Reshaping a nanobody against a Tenacibaculum maritimum transposase

The surface covered by this nanobody, on a transposase from Tenacibaculum maritimum, had two parts: a short, lysine-bearing strand near the start of the chain, and a helical face where hydrophobic side chains lay among acidic ones. All structures and outcomes here were computed, and no affinity was measured.

Target sequence: MTAKKYDNDFKVMLVELLKSGIKAKSLSEEYGVNDGVIRRWKREYEAKSGDFSKKRELSVEAQE

Starting nanobody: EVQLVESGGGVVQPGGSLRLSCAASGFTSSIIGMYWYRQAAGIERELIASITPRGTTHYVDSVKGRFTISRDNSENTMYLQMNSLRAEDTGLYYCASAARYIDDGVEVDSIYWGQGTLVTVSS

Computed backbone of the complex, before any changes:
């Protein structure tokens, strides 16, 4: 398992693709991000009223 | 340094066509996805098309069937073929790229943005 970081613009882009109708599992296969993580980012995005902290924030995620 | 440079914008009549290009340079690691966004006056920038690392394309409903994203892997260049243009397609079109780089020994997936190219659809 390798730890990895994602900037907020990257997370927003995946959330936007998910909301447009692409399945989380398909995004997981294409981008190498666990589909549970992508679903969590969508929840976080919606809980912040669609306003992630600005682009300079990074987060660390485990990669499977 | 990473650079994305859009080109191909201009003024066109309704029903016309334009082809946008996005040349990517300065990447020290893999480009893992490329996207087109557009921004009309008074509206937030919206993602309209994507091409994934495996070559799979996706389009939002408002452009599906009219726009085609493609990629030239040998030149790290992405294109957006825009057909059957409408007045509501007017806006600033941005290319974006997801890329993987190393920061302090850790892999980071990030988005890089171009400066935009203006498309005006008017009679």
């Amino acid at each position: 398992m390798t730890a990895k970081k994602y900037d907020n613009d990257f997370k927003v882009m995946l959330v936007e693709l998910l909301k447009s109708g692409i399945k989380a599992k398909s995004l997981s296969e294409e981008y190498g991000v666990n589909d549970g993580v992508i679903r969590r980012w969508k929840r976080e995005y919606e809980a912040k009223s669609g306003d992630f902290s600005k682009k300079r924030e990074l987060s660390v995620e485990a990669q499977e | 340094e990473v650079q994305l440079v859009e080109s191909g914008g201009g003024v066109v009549q309704p029903g016309g066509s334009l082809r946008l290009s996005c040349a990517a340079s300065g990447f020290t690691s893999s480009i893992i996805g490329m996207y087109w966004y557009r921004q009309a006056a008074g509206i937030e920038r919206e993602l309209i098309a994507s091409i994934t690392p495996r070559g799979t394309t996706h389009y939002v409903d408002s452009v599906k069937g009219r726009f085609t994203i493609s990629r030239d892997n040998s030149e790290n260049t992405m294109y957006l073929q825009m057909n059957s243009l409408r007045a509501e397609d007017t806006g600033l079109y941005y290319c974006a790229s997801a890329a993987r780089y190393i920061d302090d020994g850790v892999e980071v997936d990030s988005i890089y943005w171009g400066q935009g190219t203006l498309v005006t659809v008017s009679s």

Residues are numbered sequentially along each chain, without an antibody scheme. In the starting model, E107 and D109 of the binder's CDR3 formed backbone hydrogen bonds along the target strand at K5 and D7. Binder Y35, L47, A98 and I111 together covered target F10, M13 and L17, while CDR2 met target S20, I22 and E30. Each step made one swap in the parent, the best design up to that point.

The first step, R54->K in CDR2, left predicted binding essentially unchanged. Arginine had formed a salt bridge with target E30, whereas lysine found no lasting partner, and binder S110 also lost its hydrogen bond to target D7. Neither interaction seemed to count for much, and the starting design remained the parent.

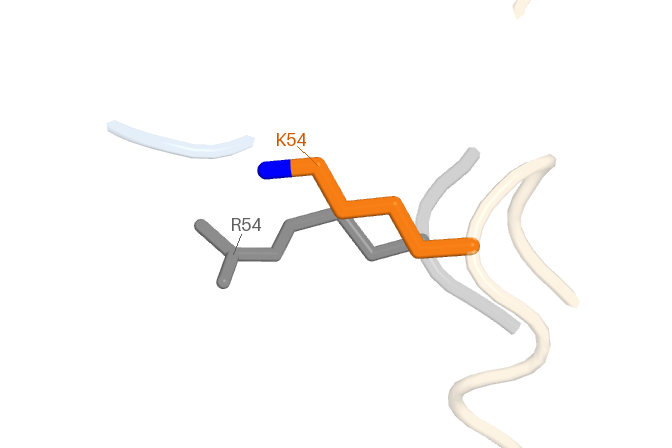
R54->K with the old binder overlaid on the new pose, the old side chain gray and the new orange; target residues, otherwise blue, are too distant to appear. Each close-up shows one of several predicted models, with close polar atoms joined by dashes; the text counts only contacts that most of the models share.

With T52->L, also in CDR2, predicted binding was improved. Threonine had touched only target E30, to which it was hydrogen bonded. Leucine gave up that bond but reached target L17, I22 and Y31 as well as E30. Covering this largely hydrophobic patch probably outweighed a few packing losses elsewhere, and binder R54 also gained contact with target E29. The swap was carried forward.

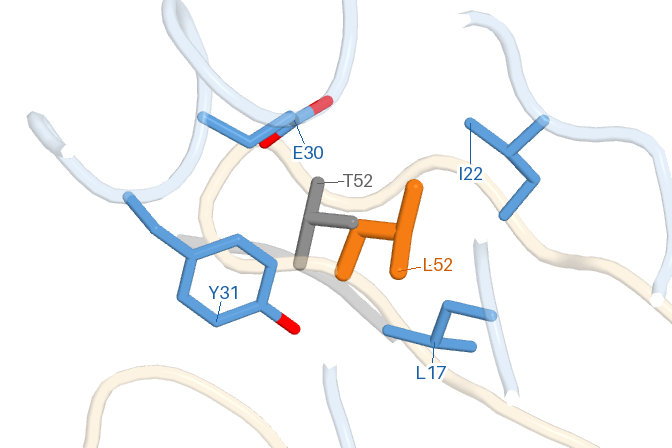
T52->L with target L17, I22, E30 and Y31.

On this new parent, R54->K was predicted to be harmless, though without benefit, and was not kept. Lysine lost arginine's packing against target E29 and its hydrogen bond to that residue's backbone. It still lay against target E30 and bonded to it through the main chain, which apparently sufficed.

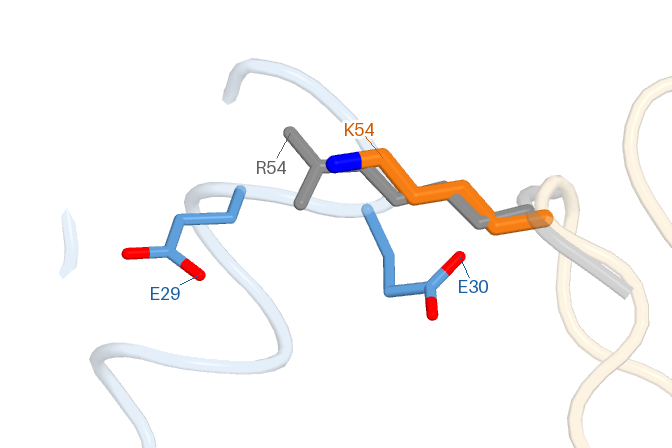
R54->K with target E29 and E30.

In CDR3, I111->V was computed to be neutral. Although one carbon smaller, valine rested on the same target residues, D9, F10 and M13, which may explain the tolerance. Its backbone hydrogen bond went to target R56 in place of D7. The parent retained isoleucine.

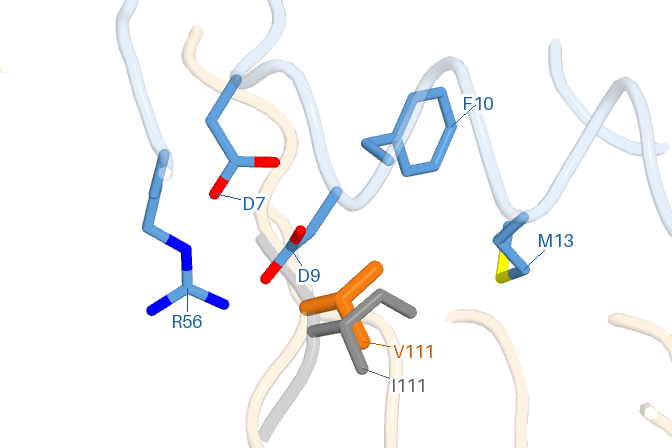
I111->V among target D7, D9, F10, M13 and R56.

Predicted affinity was lower after L52->I. Isoleucine stayed against target E30 and Y31 but no longer reached L17 or I22, and binder R54 let go of target E29. Since the two side chains are isomers, shape was the likely cause: isoleucine branches next to the backbone, while leucine carries its fork farther out. Leucine stayed.

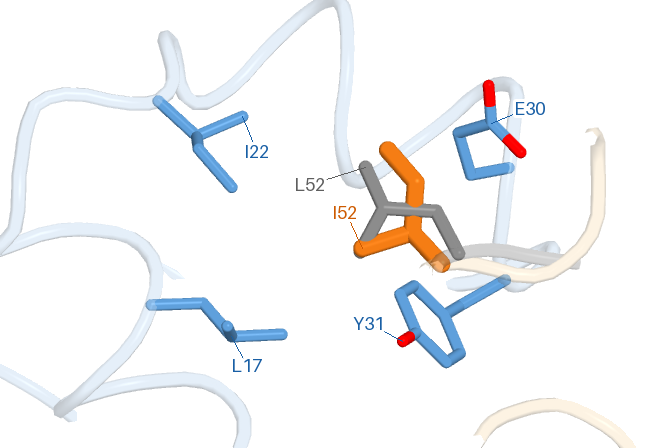
L52->I with target L17, I22, E30 and Y31.

The neighboring swap P53->M was predicted to be harmful and was discarded. Proline had nestled against target E30 and Y31, but methionine made no persistent contact. The flanking binder residues suffered too, L52 losing target L17 and R54 its backbone bond to target E30. A flexible side chain may have been unable to hold the loop as the proline ring did.

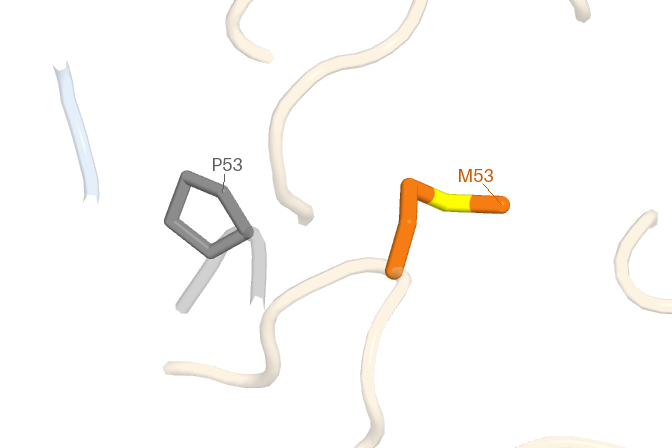
P53->M with the old binder overlaid on the new pose and no target residue near enough to draw.

The P53->H variant was likewise predicted to bind worse. Histidine failed to take over proline's contacts with target E30 and Y31, and binder L52 again parted from target L17. Similar losses from two quite different replacements suggested that proline both fitted the surface and positioned its neighbors, and it remained in the parent.

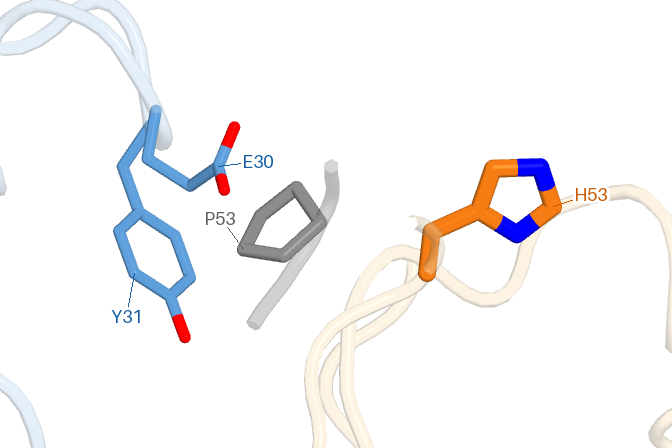
P53->H with target E30 and Y31.

Back in CDR3, I111->L was computed to be favorable and entered the parent. Leucine kept the packing against target D9 and F10 and the backbone bond to D7, lost touch with M13, and added a backbone bond to target R56. Valine had bonded to R56 without benefit, so that bond alone was an unlikely cause, and the contacts did not clearly explain the gain.

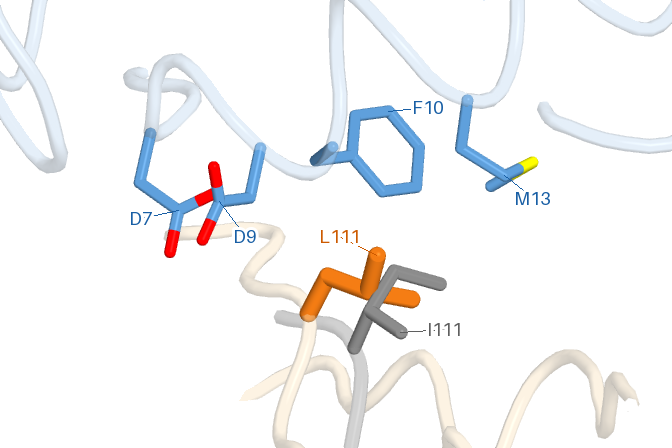
I111->L among target D7, D9, F10 and M13.

Tried with both leucines in place, R54->K again left predicted affinity about the same. Lysine preserved the contacts with target E30 and dropped those with E29, further evidence that arginine's extra reach mattered little. The parent did not change.

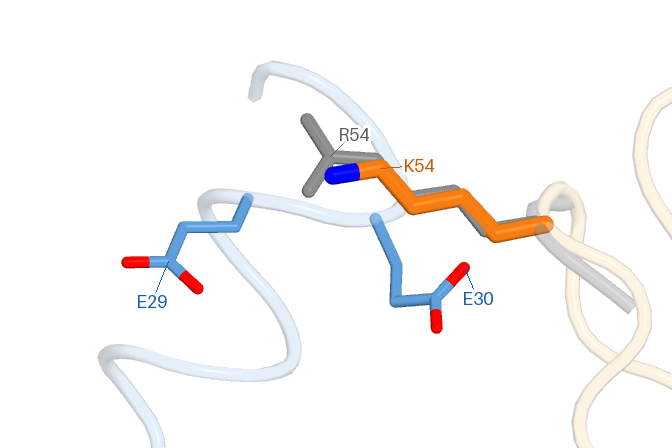
R54->K beside target E29 and E30.

Predicted binding was reduced by D109->W, in the stretch of CDR3 that paired with the target strand. Tryptophan preserved the backbone bonds to target K5 and D7 and the packing against Y6 and F10. It reached target Y31 but forfeited aspartate's salt bridge with target K4. Either the lost charge or the bulky ring could have been responsible, and the swap was set aside.

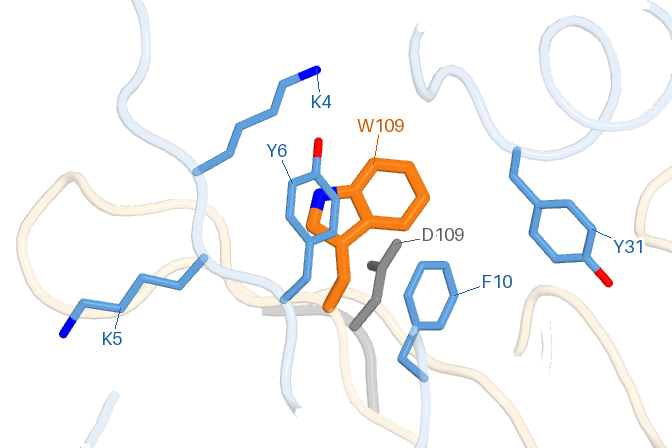
D109->W with target K4, K5, Y6, F10 and Y31.

Elsewhere in CDR3, R100->Q was computed to be unfavorable. Arginine had placed its positive charge near that of target K4, but in this parent it also donated a hydrogen bond to the backbone of target Y31. Glutamine removed both features and only grazed K4. The bond was perhaps worth more than the relief from repulsion, and arginine was retained.

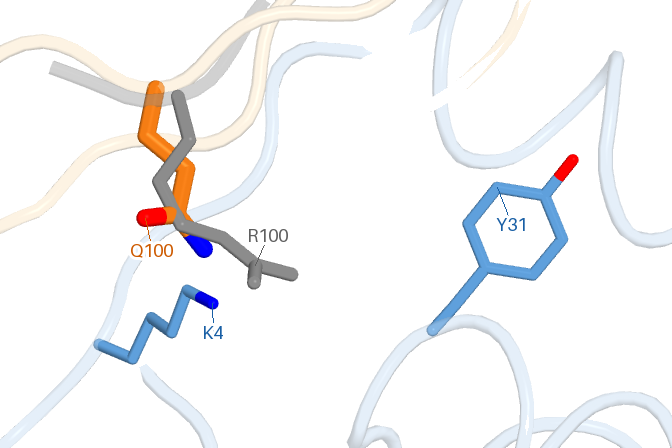
R100->Q with target K4 and Y31.

The swap D109->N was predicted to be helpful and was adopted. Asparagine, similar in size but uncharged, lost the salt bridge with target K4 while keeping the backbone pairing and the contacts with target Y6 and F10. Its amide can donate a hydrogen bond, as aspartate's carboxylate cannot, and it formed one to the backbone of target K5. Binder V106 and E107 also engaged target A3, but they had done so with tryptophan too, making the new bond to K5 the likelier explanation.

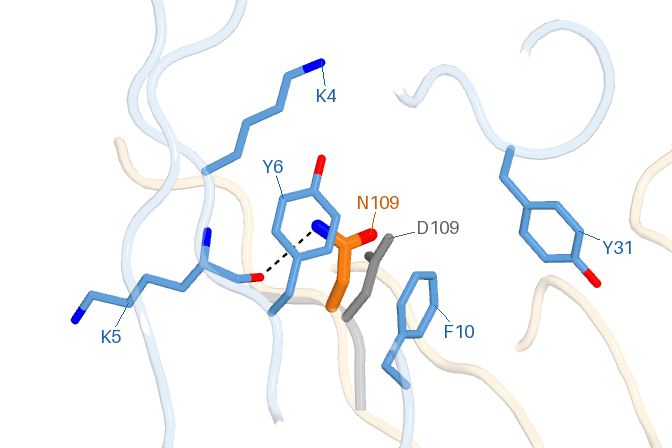
D109->N with target K4, K5, Y6, F10 and Y31.

From that parent, N109->M gave lower predicted affinity. Methionine maintained the backbone pairing and extended its packing to target V33, but could not make the extra hydrogen bond to target K5. Together with the tryptophan result, this pointed to a site suited to a small polar side chain. Asparagine stayed.

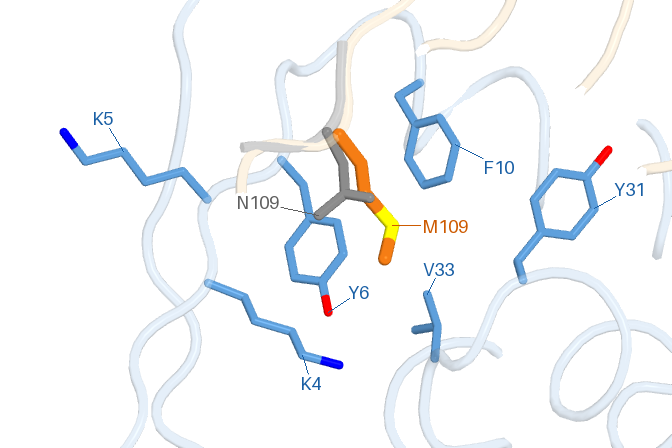
N109->M with target K4, K5, Y6, F10, Y31 and V33.

After L111->P, predicted binding was greatly reduced, and the swap was rejected. Proline touched target D7 and F10 in addition to D9 and M13, against which leucine had lain, but the backbone bond to D7 disappeared. Valine had lost that bond harmlessly while gaining another, whereas proline gained none. Its missing amide hydrogen and rigid ring may together have disturbed how the binder sat, since even L52 in CDR2 lost target L17 and Y31.

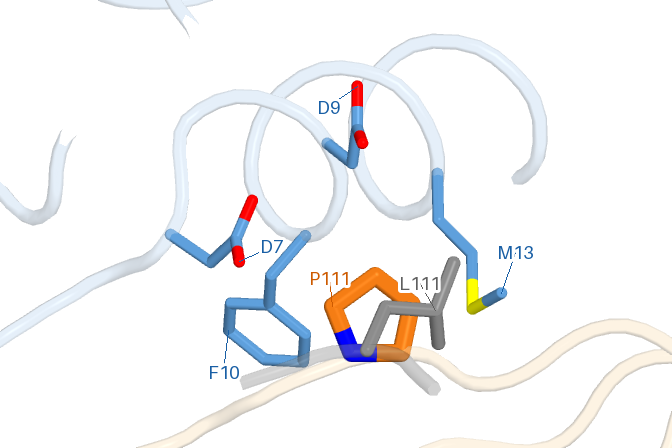
L111->P among target D7, D9, F10 and M13.

The L52->H variant was predicted to bind about as well as the parent, which kept leucine. Histidine covered the same target residues, L17, E30 and Y31, and added a hydrogen bond to Y31. That a polar ring could stand in for leucine suggested that reach and shape mattered more here than hydrophobicity alone.

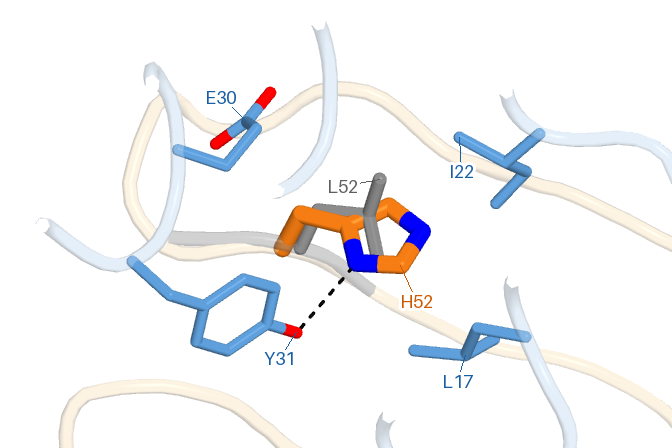
L52->H with target L17, I22, E30 and Y31.

In CDR1, Y35->N made no appreciable difference to predicted binding and was not adopted. Tyrosine had leaned on target M13 and hydrogen bonded to target Y31, while asparagine merely brushed M13. Binder A98 and I32 picked up contacts with M13 and Y31, respectively, which may have compensated for the missing ring.

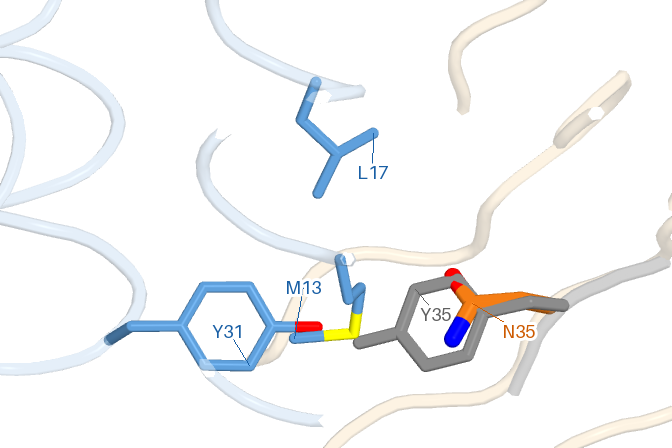
Y35->N with target M13, L17 and Y31.

The best design overall carried T52->L + D109->N + I111->L. It had a confidently modelled interface and was predicted to bind far better than the starting nanobody.

Final nanobody: EVQLVESGGGVVQPGGSLRLSCAASGFTSSIIGMYWYRQAAGIERELIASILPRGTTHYVDSVKGRFTISRDNSENTMYLQMNSLRAEDTGLYYCASAARYIDDGVEVNSLYWGQGTLVTVSS

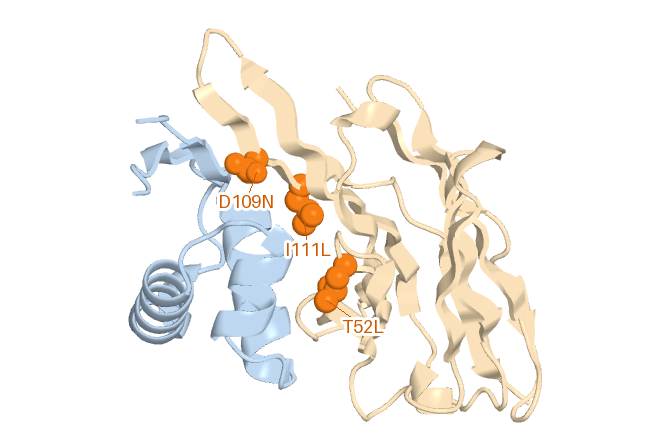
The whole final complex, with the target pale blue, the binder pale orange and the side chains of binder L52, N109 and L111 as orange spheres.

Against this target, the predictions favored a binder that paired its backbone with the target strand and covered the adjoining helical face. Binder positions 107 and 109 carried the pairing along target A3, K5 and D7. Position 109 did best with a small amide able to bond to the K5 backbone, and worse with tryptophan or methionine. Position 111 favored leucine over isoleucine, lying against target D9 and M13 with its backbone free to hydrogen bond, and proline there was the swap most to be avoided. Arginine was preferred to glutamine at binder position 100, despite the nearby target lysine.

Around target L17, E30 and Y31, the predictions favored leucine or histidine at binder position 52, both of which spanned the patch, over the beta-branched threonine and isoleucine. Binder position 54 accepted either arginine or lysine, and position 35 tolerated asparagine in place of tyrosine. Position 53 was best left as a compact proline, with the larger methionine and histidine avoided.